Q: The target is a bacterial dinitrogenase iron-molybdenum cofactor biosynthesis domain-containing protein: MKLAVPTSDGKNISKHVALSKFFYIYEDSKQVDKIENPLVENLKESSAPLHTHEGRGLGAGRIIPSLIAQKGVEVFLAREIGDGMRANMQRMGIKCIETQEKNIEQALSVI

The starting design is a 94-residue minibinder: NNPKYEVEFDEEFPVKVIIEGGIITITVDGKTYEIPPEVVKEWKKEFEITDEELFYLLVFVIAFSAVAKILSKLSQKELIKKLRALMKFFLKNQ

The predicted pose of the binder on its target:
Amino acid sequence: MKLAVPTSDGKNISKHVALSKFFYIYEDSKQVDKIENPLVENLKESSAPLHTHEGRGLGAGRIIPSLIAQKGVEVFLAREIGDGMRANMQRMGIKCIETQEKNIEQALSVI
Amino acid sequence: NNPKYEVEFDEEFPVKVIIEGGIITITVDGKTYEIPPEVVKEWKKEFEITDEELFYLLVFVIAFSAVAKILSKLSQKELIKKLRALMKFFLKNQ
Repeated sequence: MKLAVPTSDGKNISKHVALSKFFYIYEDSKQVDKIENPLVENLKESSAPLHTHEGRGLGAGRIIPSLIAQKGVEVFLAREIGDGMRANMQRMGIKCIETQEKNIEQALSVI
Repeated sequence: NNPKYEVEFDEEFPVKVIIEGGIITITVDGKTYEIPPEVVKEWKKEFEITDEELFYLLVFVIAFSAVAKILSKLSQKELIKKLRALMKFFLKNQ
């Protein structure tokens, strides 16, 4: 069973999914892959002006579930999951689990 | 071991955001603001974010809200309050 976790330091679960640097992918409580969050990575690499009138926010609730689904992820483990993101995860067959644990290893041990 | 995060917007009102050594510098339409380190520490604690996440959040808030014109007219105190309110709103409406 593949599980994804938002993290910026590889140790703690990010509180805010959209701001997370990475999504770490676990199988049998071992990290097997990671995804760089394109929403934040693109800002680092962009020299072009940001368009403040594009009409849609970040699109995190649409983009992140798609990226995670492409890796065959079955479970998304986060501290906070917005309604739109949850709906898109469910549409793609990804189970959402909300945890009170901040530490990844601890969160994995109790699920 | 003090990473520097920097972005510059090439829009109608140029905005530059730098985070380095726990200090935030924002330049808006030629006016430069320095966010006091104690305020930066308070924001990181309030929102439970790292320096890098705070940088992304500030960039998103400025880019999404088209607030550069308004920011350039504010005092430092007003800017700090406005940015905090915008960040709080943004995080709530993710």

How does it sit?

A: All structures and binding outcomes here are model predictions, not measurements. The binder's second helix lays Y56, L57, V59 and F60 across a hydrophobic patch formed by target L19, V40, L43 and L58. Nearby, binder E48, E52 and E53 meet basic and polar target loops. From the fourth helix, F90 and L91 rest against target L58 and H16.

Q: What does F9V/F47D/Q94I do?

A: The design is less likely to bind, by the model. Binder I94 gains packing against target A18, but the smaller V9 only grazes target L50. D47 keeps the backbone hydrogen bond to target H16. Lost hydrophobic bulk at 9 or 47 may outweigh the gain.

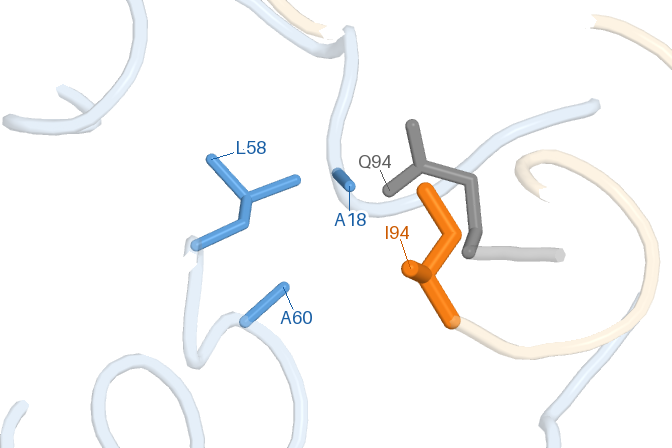
Q94I near target A18, L58 and A60, with the old side chain gray, the new one orange and target residues blue. Only one of the repeated predictions is pictured each time, with dashes for its possible hydrogen bonds; the text goes by what most predictions agree on, which may be fewer bonds.

Q: And D10Q/A63V?

A: The predicted chance of binding is about the same. Binder loop position 10 loses contact with target P49, and helix position 63 stops brushing target T52. Neither contact seems important.

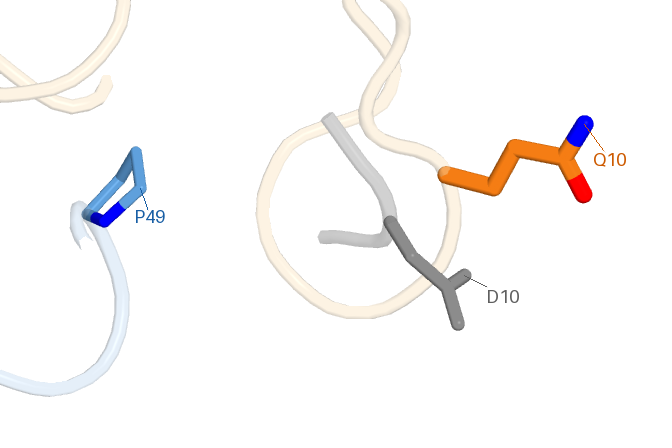
D10Q beside target P49.

Q: What about E52L/F90N?

A: Binding becomes far less likely, by the model, which cannot place the binder reliably. Leucine cannot keep binder E52's salt bridge to target K21, and polar asparagine is a poor substitute for F90 against target L58. Either loss could be responsible.

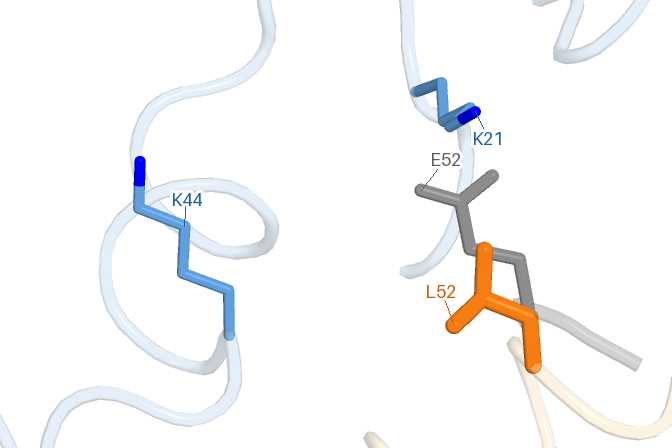
E52L with target K21 and K44.

Q: How does F60A/A66K fare?

A: The model sees little difference. Alanine gives up the binder ring's contacts with target L19, V40, L43 and L58, while K66 only skims target H51. Despite its central position, the ring appears dispensable.

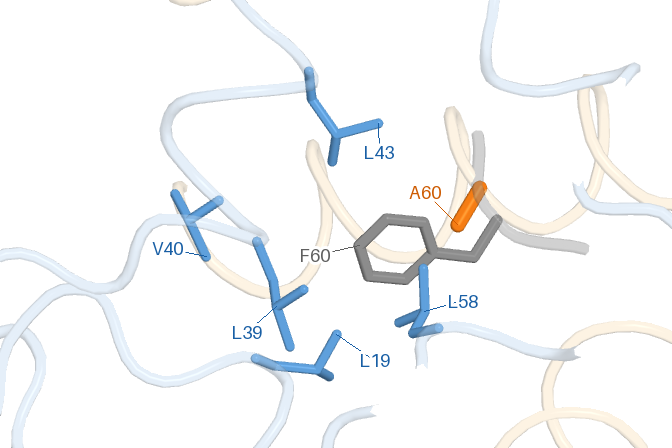
F60A among target L19, L39, V40, L43 and L58.

Q: What happens with E53F/L91H/Q94F?

A: The model rates this design far less likely to bind and finds no dependable pose. Binder E53 hydrogen-bonds to target S8, which a phenylalanine side chain cannot do. L91's contact with target H16 and the tail near target A18 change too, so the cause is unresolved.

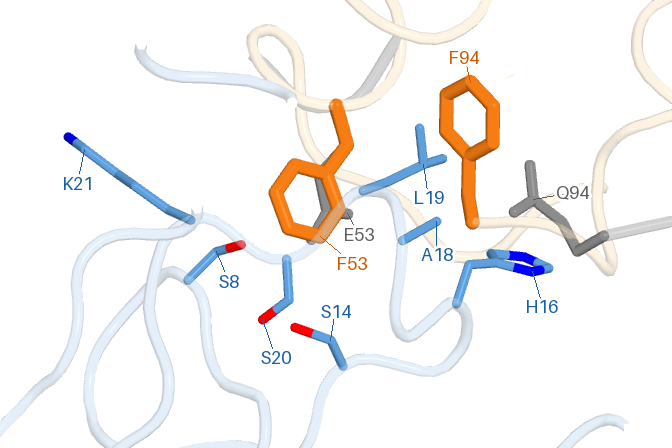
E53F and Q94F, laid onto the earlier pose, near target S8, S14, A18 and L19.

Q: And A63K/L86E?

A: This one is more likely to bind, by the model, and becomes the baseline. Where alanine hardly reached the target, binder K63 hydrogen-bonds to the backbone of target L43 and E45. Lysine suits such a helix end, where carbonyls are often exposed. Binder position 86, previously without steady contact, now hydrogen-bonds to target H53. The pose shifts, drawing binder F9 off target L50. Both new polar links may contribute.

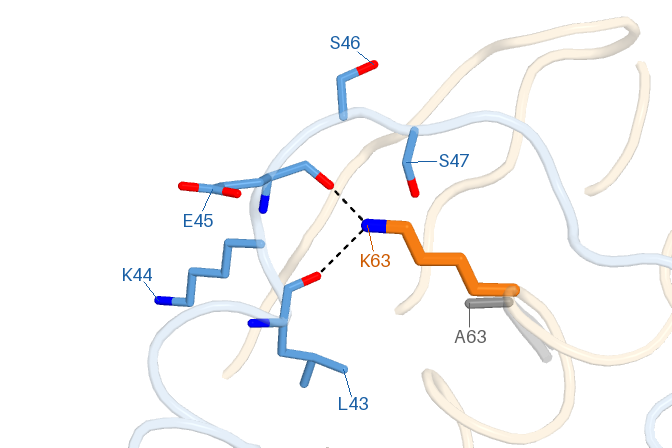
A63K near target L43, K44 and E45, with the old binder laid onto the new pose.

Q: What does K41E/E48D do on that baseline?

A: The model again finds binding more likely, and both mutations carry forward. In the binder's loop, E48 was forming salt bridges with target K15 and R79. The shorter D48 pairs with R79 and K102 while still lying against K15. Binder position 41 makes no steady contact either way, though its added negative charge could complement this basic region.

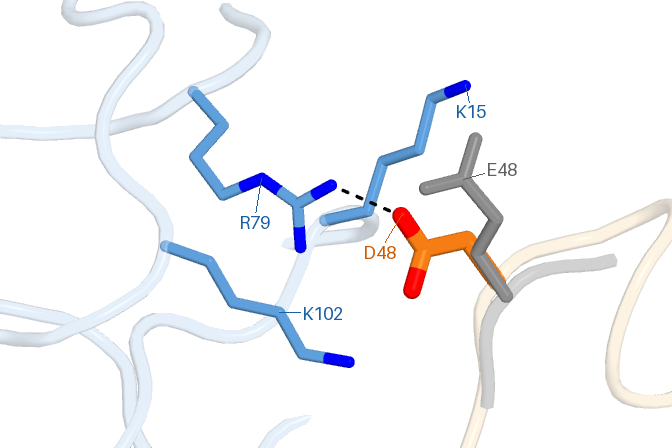
E48D with target K15, R79 and K102.

Q: What about E53K/V59Q?

A: It is far less likely to bind, by the model. Binder K53 keeps a hydrogen bond to target S8 but loses the one E53 makes to S14 in the baseline. Q59 still lies against target L43, now with a polar side chain. Reversing charge near the target's lysines may be costly, and new contacts from binder D48 and Q94 do not compensate.

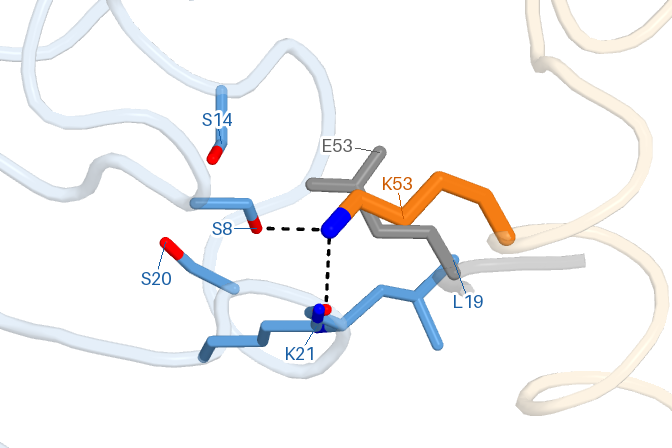
E53K among target S8, S14, L19 and K21.

Q: And V7F/E53T?

A: Predicted binding becomes less likely. Binder T53 still touches target L19 but loses both serine hydrogen bonds, probably because it is too short. F7, on the first strand, merely brushes target L43, S46 and S47.

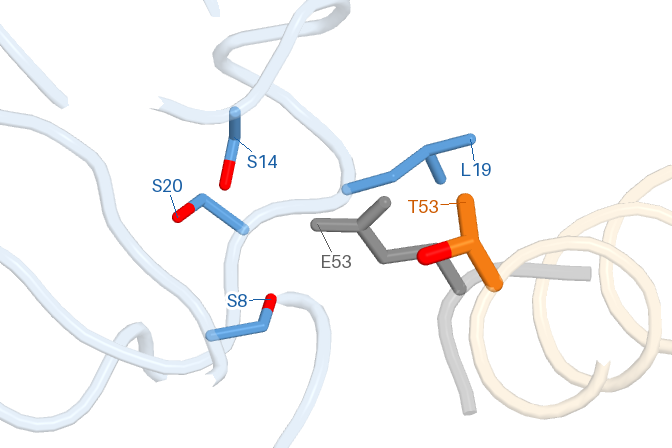
E53T near target S8, S14 and L19.

Q: How does D48W/L91H do?

A: The model makes binding far less likely, with no trustworthy pose. Bulky, neutral tryptophan cannot replace binder D48's salt bridges to target R79 and K102. Histidine also replaces the leucine against target H16, so the two effects cannot be separated.

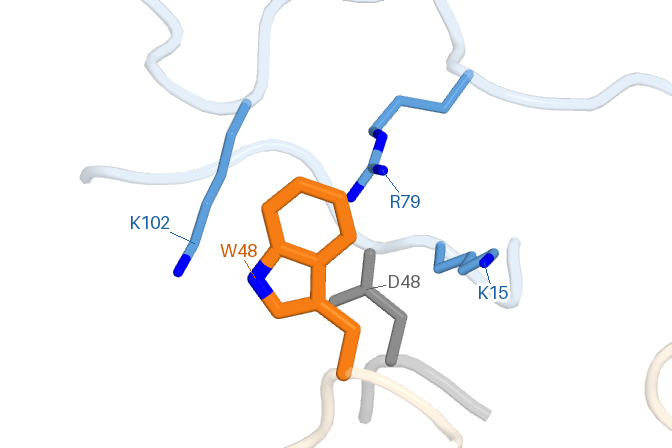
D48W with target K15, R79 and K102.

Q: What of T50N/Y56F?

A: It is about as likely to bind as the baseline, by the model, and is not kept. Binder F56 covers target V40 and L43 as tyrosine did, suggesting the hydroxyl adds little. Loop position 50 stays in only glancing contact near target S8.

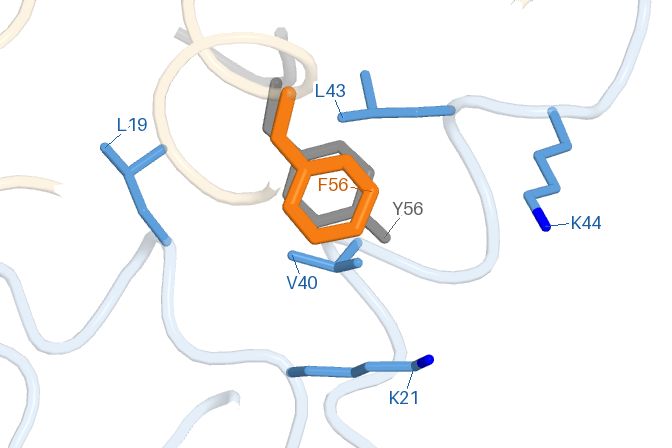
Y56F near target V40, L43 and K44.

Q: And E53K/F90M/L91M?

A: By the model, this design is far less likely to bind, and its placement is uncertain. Lysine replaces the binder glutamate that engages target S8 and S14, while flexible methionines replace the residues against target L58 and H16. The earlier E53K design also fared badly, making that mutation a suspect.

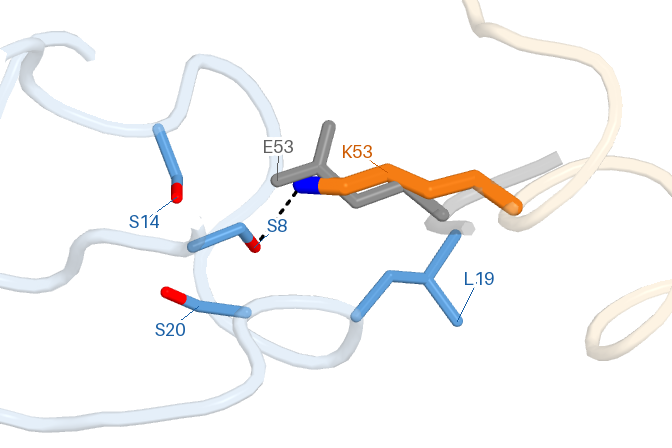
E53K near target S8, S14 and L19.

Q: What does I19F/F60A/F89E do?

A: Binding is more likely, by the model, giving a new baseline. Binder A60 retains only target L43 from the ring's broad contacts, and Y56 moves from target L43 to K44. Binder F19 has no steady target contact, while E89 comes marginally within reach of target R56, perhaps adding charge attraction. F60A brought no gain with A66K, so it cannot simply take the credit.

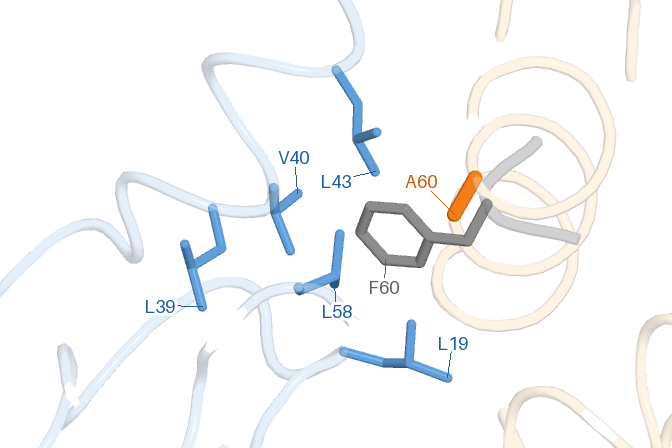
F60A with target L19, V40, L43 and L58.

Q: And Y5F/F64S?

A: The model's outlook hardly moves. Binder S64 loses the ring's packing against target L43 and L58, and position 5 stays off the interface. This ring also seems optional.

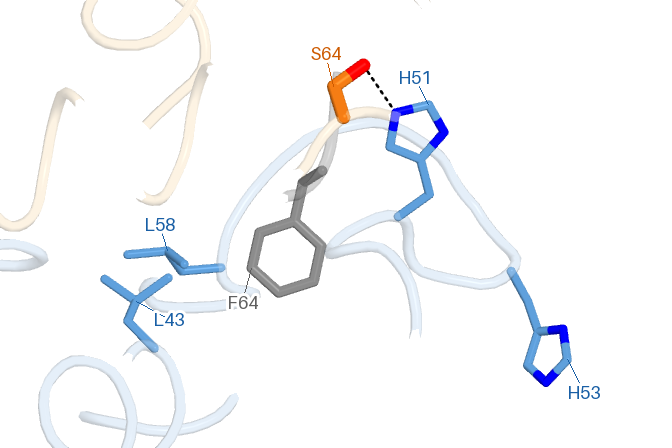
F64S near target L43, H51, H53 and L58.

Q: How about K4E/I49V?

A: The model considers it more likely to bind, so both mutations join the baseline. Binder position 4 makes no steady contact, and V49 grazes target H16 as isoleucine did. Binder Y56 regains target L43, but the contacts offer little explanation.

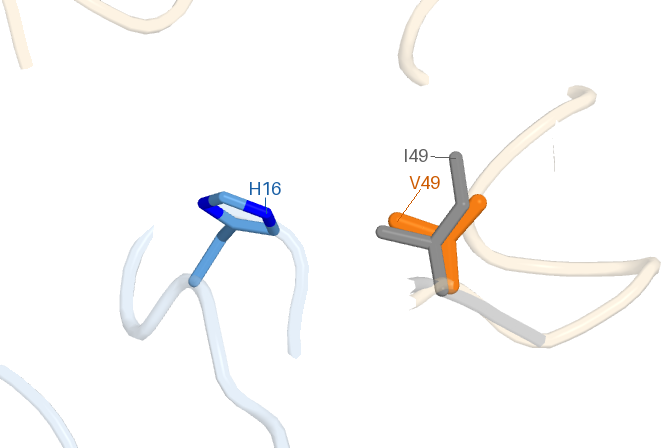
I49V beside target H16.

Q: What happens with D10Y/F64T?

A: The likelihood of binding is essentially unchanged, by the model, and the baseline stands. Binder T64 keeps target L50 but releases L43 and L58, again suggesting that bulk is unnecessary there. Y10 loses aspartate's faint contacts with target S46 and S47.

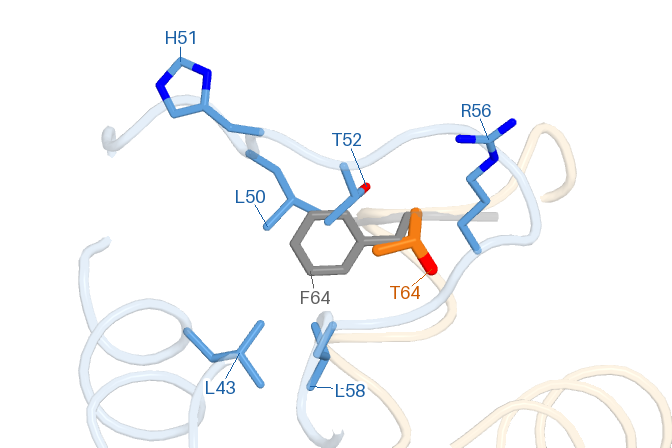
F64T near target L43, L50 and L58.

Q: Which design is best overall?

A: The one carrying K4E/I19F/K41E/E48D/I49V/F60A/A63K/L86E/F89E. By the model, it is far more likely to bind than the start, and its interface is predicted with confidence. Its sequence is: NNPEYEVEFDEEFPVKVIFEGGIITITVDGKTYEIPPEVVEEWKKEFDVTDEELFYLLVAVIKFSAVAKILSKLSQKELIKKLRAEMKEFLKNQ

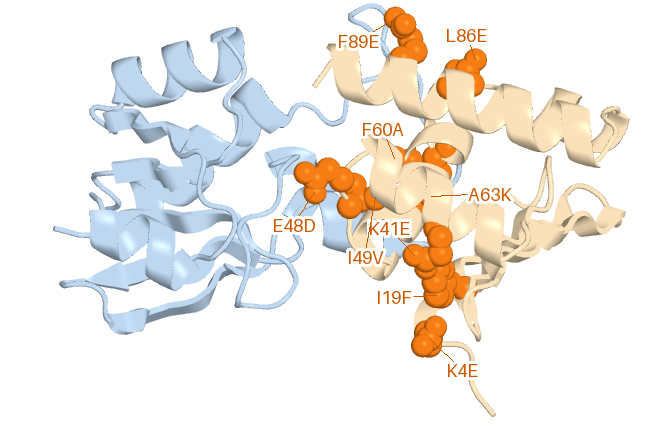
The final complex, with the target pale blue, the binder pale orange and side chains that differ from the start as orange spheres.

Q: What does this target want from a binder?

A: The predictions favor acidic side chains facing its basic and polar loops: binder D48 for target R79 and K102, E52 for K21, and E53 for S8 and S14. They also favor a lysine at binder 63 to reach the backbone of target L43 and E45.

On the hydrophobic patch, they favor an aromatic ring at binder 56, with nonpolar L57 and V59 against target L19 and L43. Binder F90 and L91 cover target L58 and H16. Large rings at 60 and 64 appear optional, and position 10 tolerates change.

Avoid removing the acids at binder 48, 52 or 53, or replacing F90 or L91, since every design that did so is predicted to be less likely to bind. Those mutations always came with others, so their individual weights remain uncertain.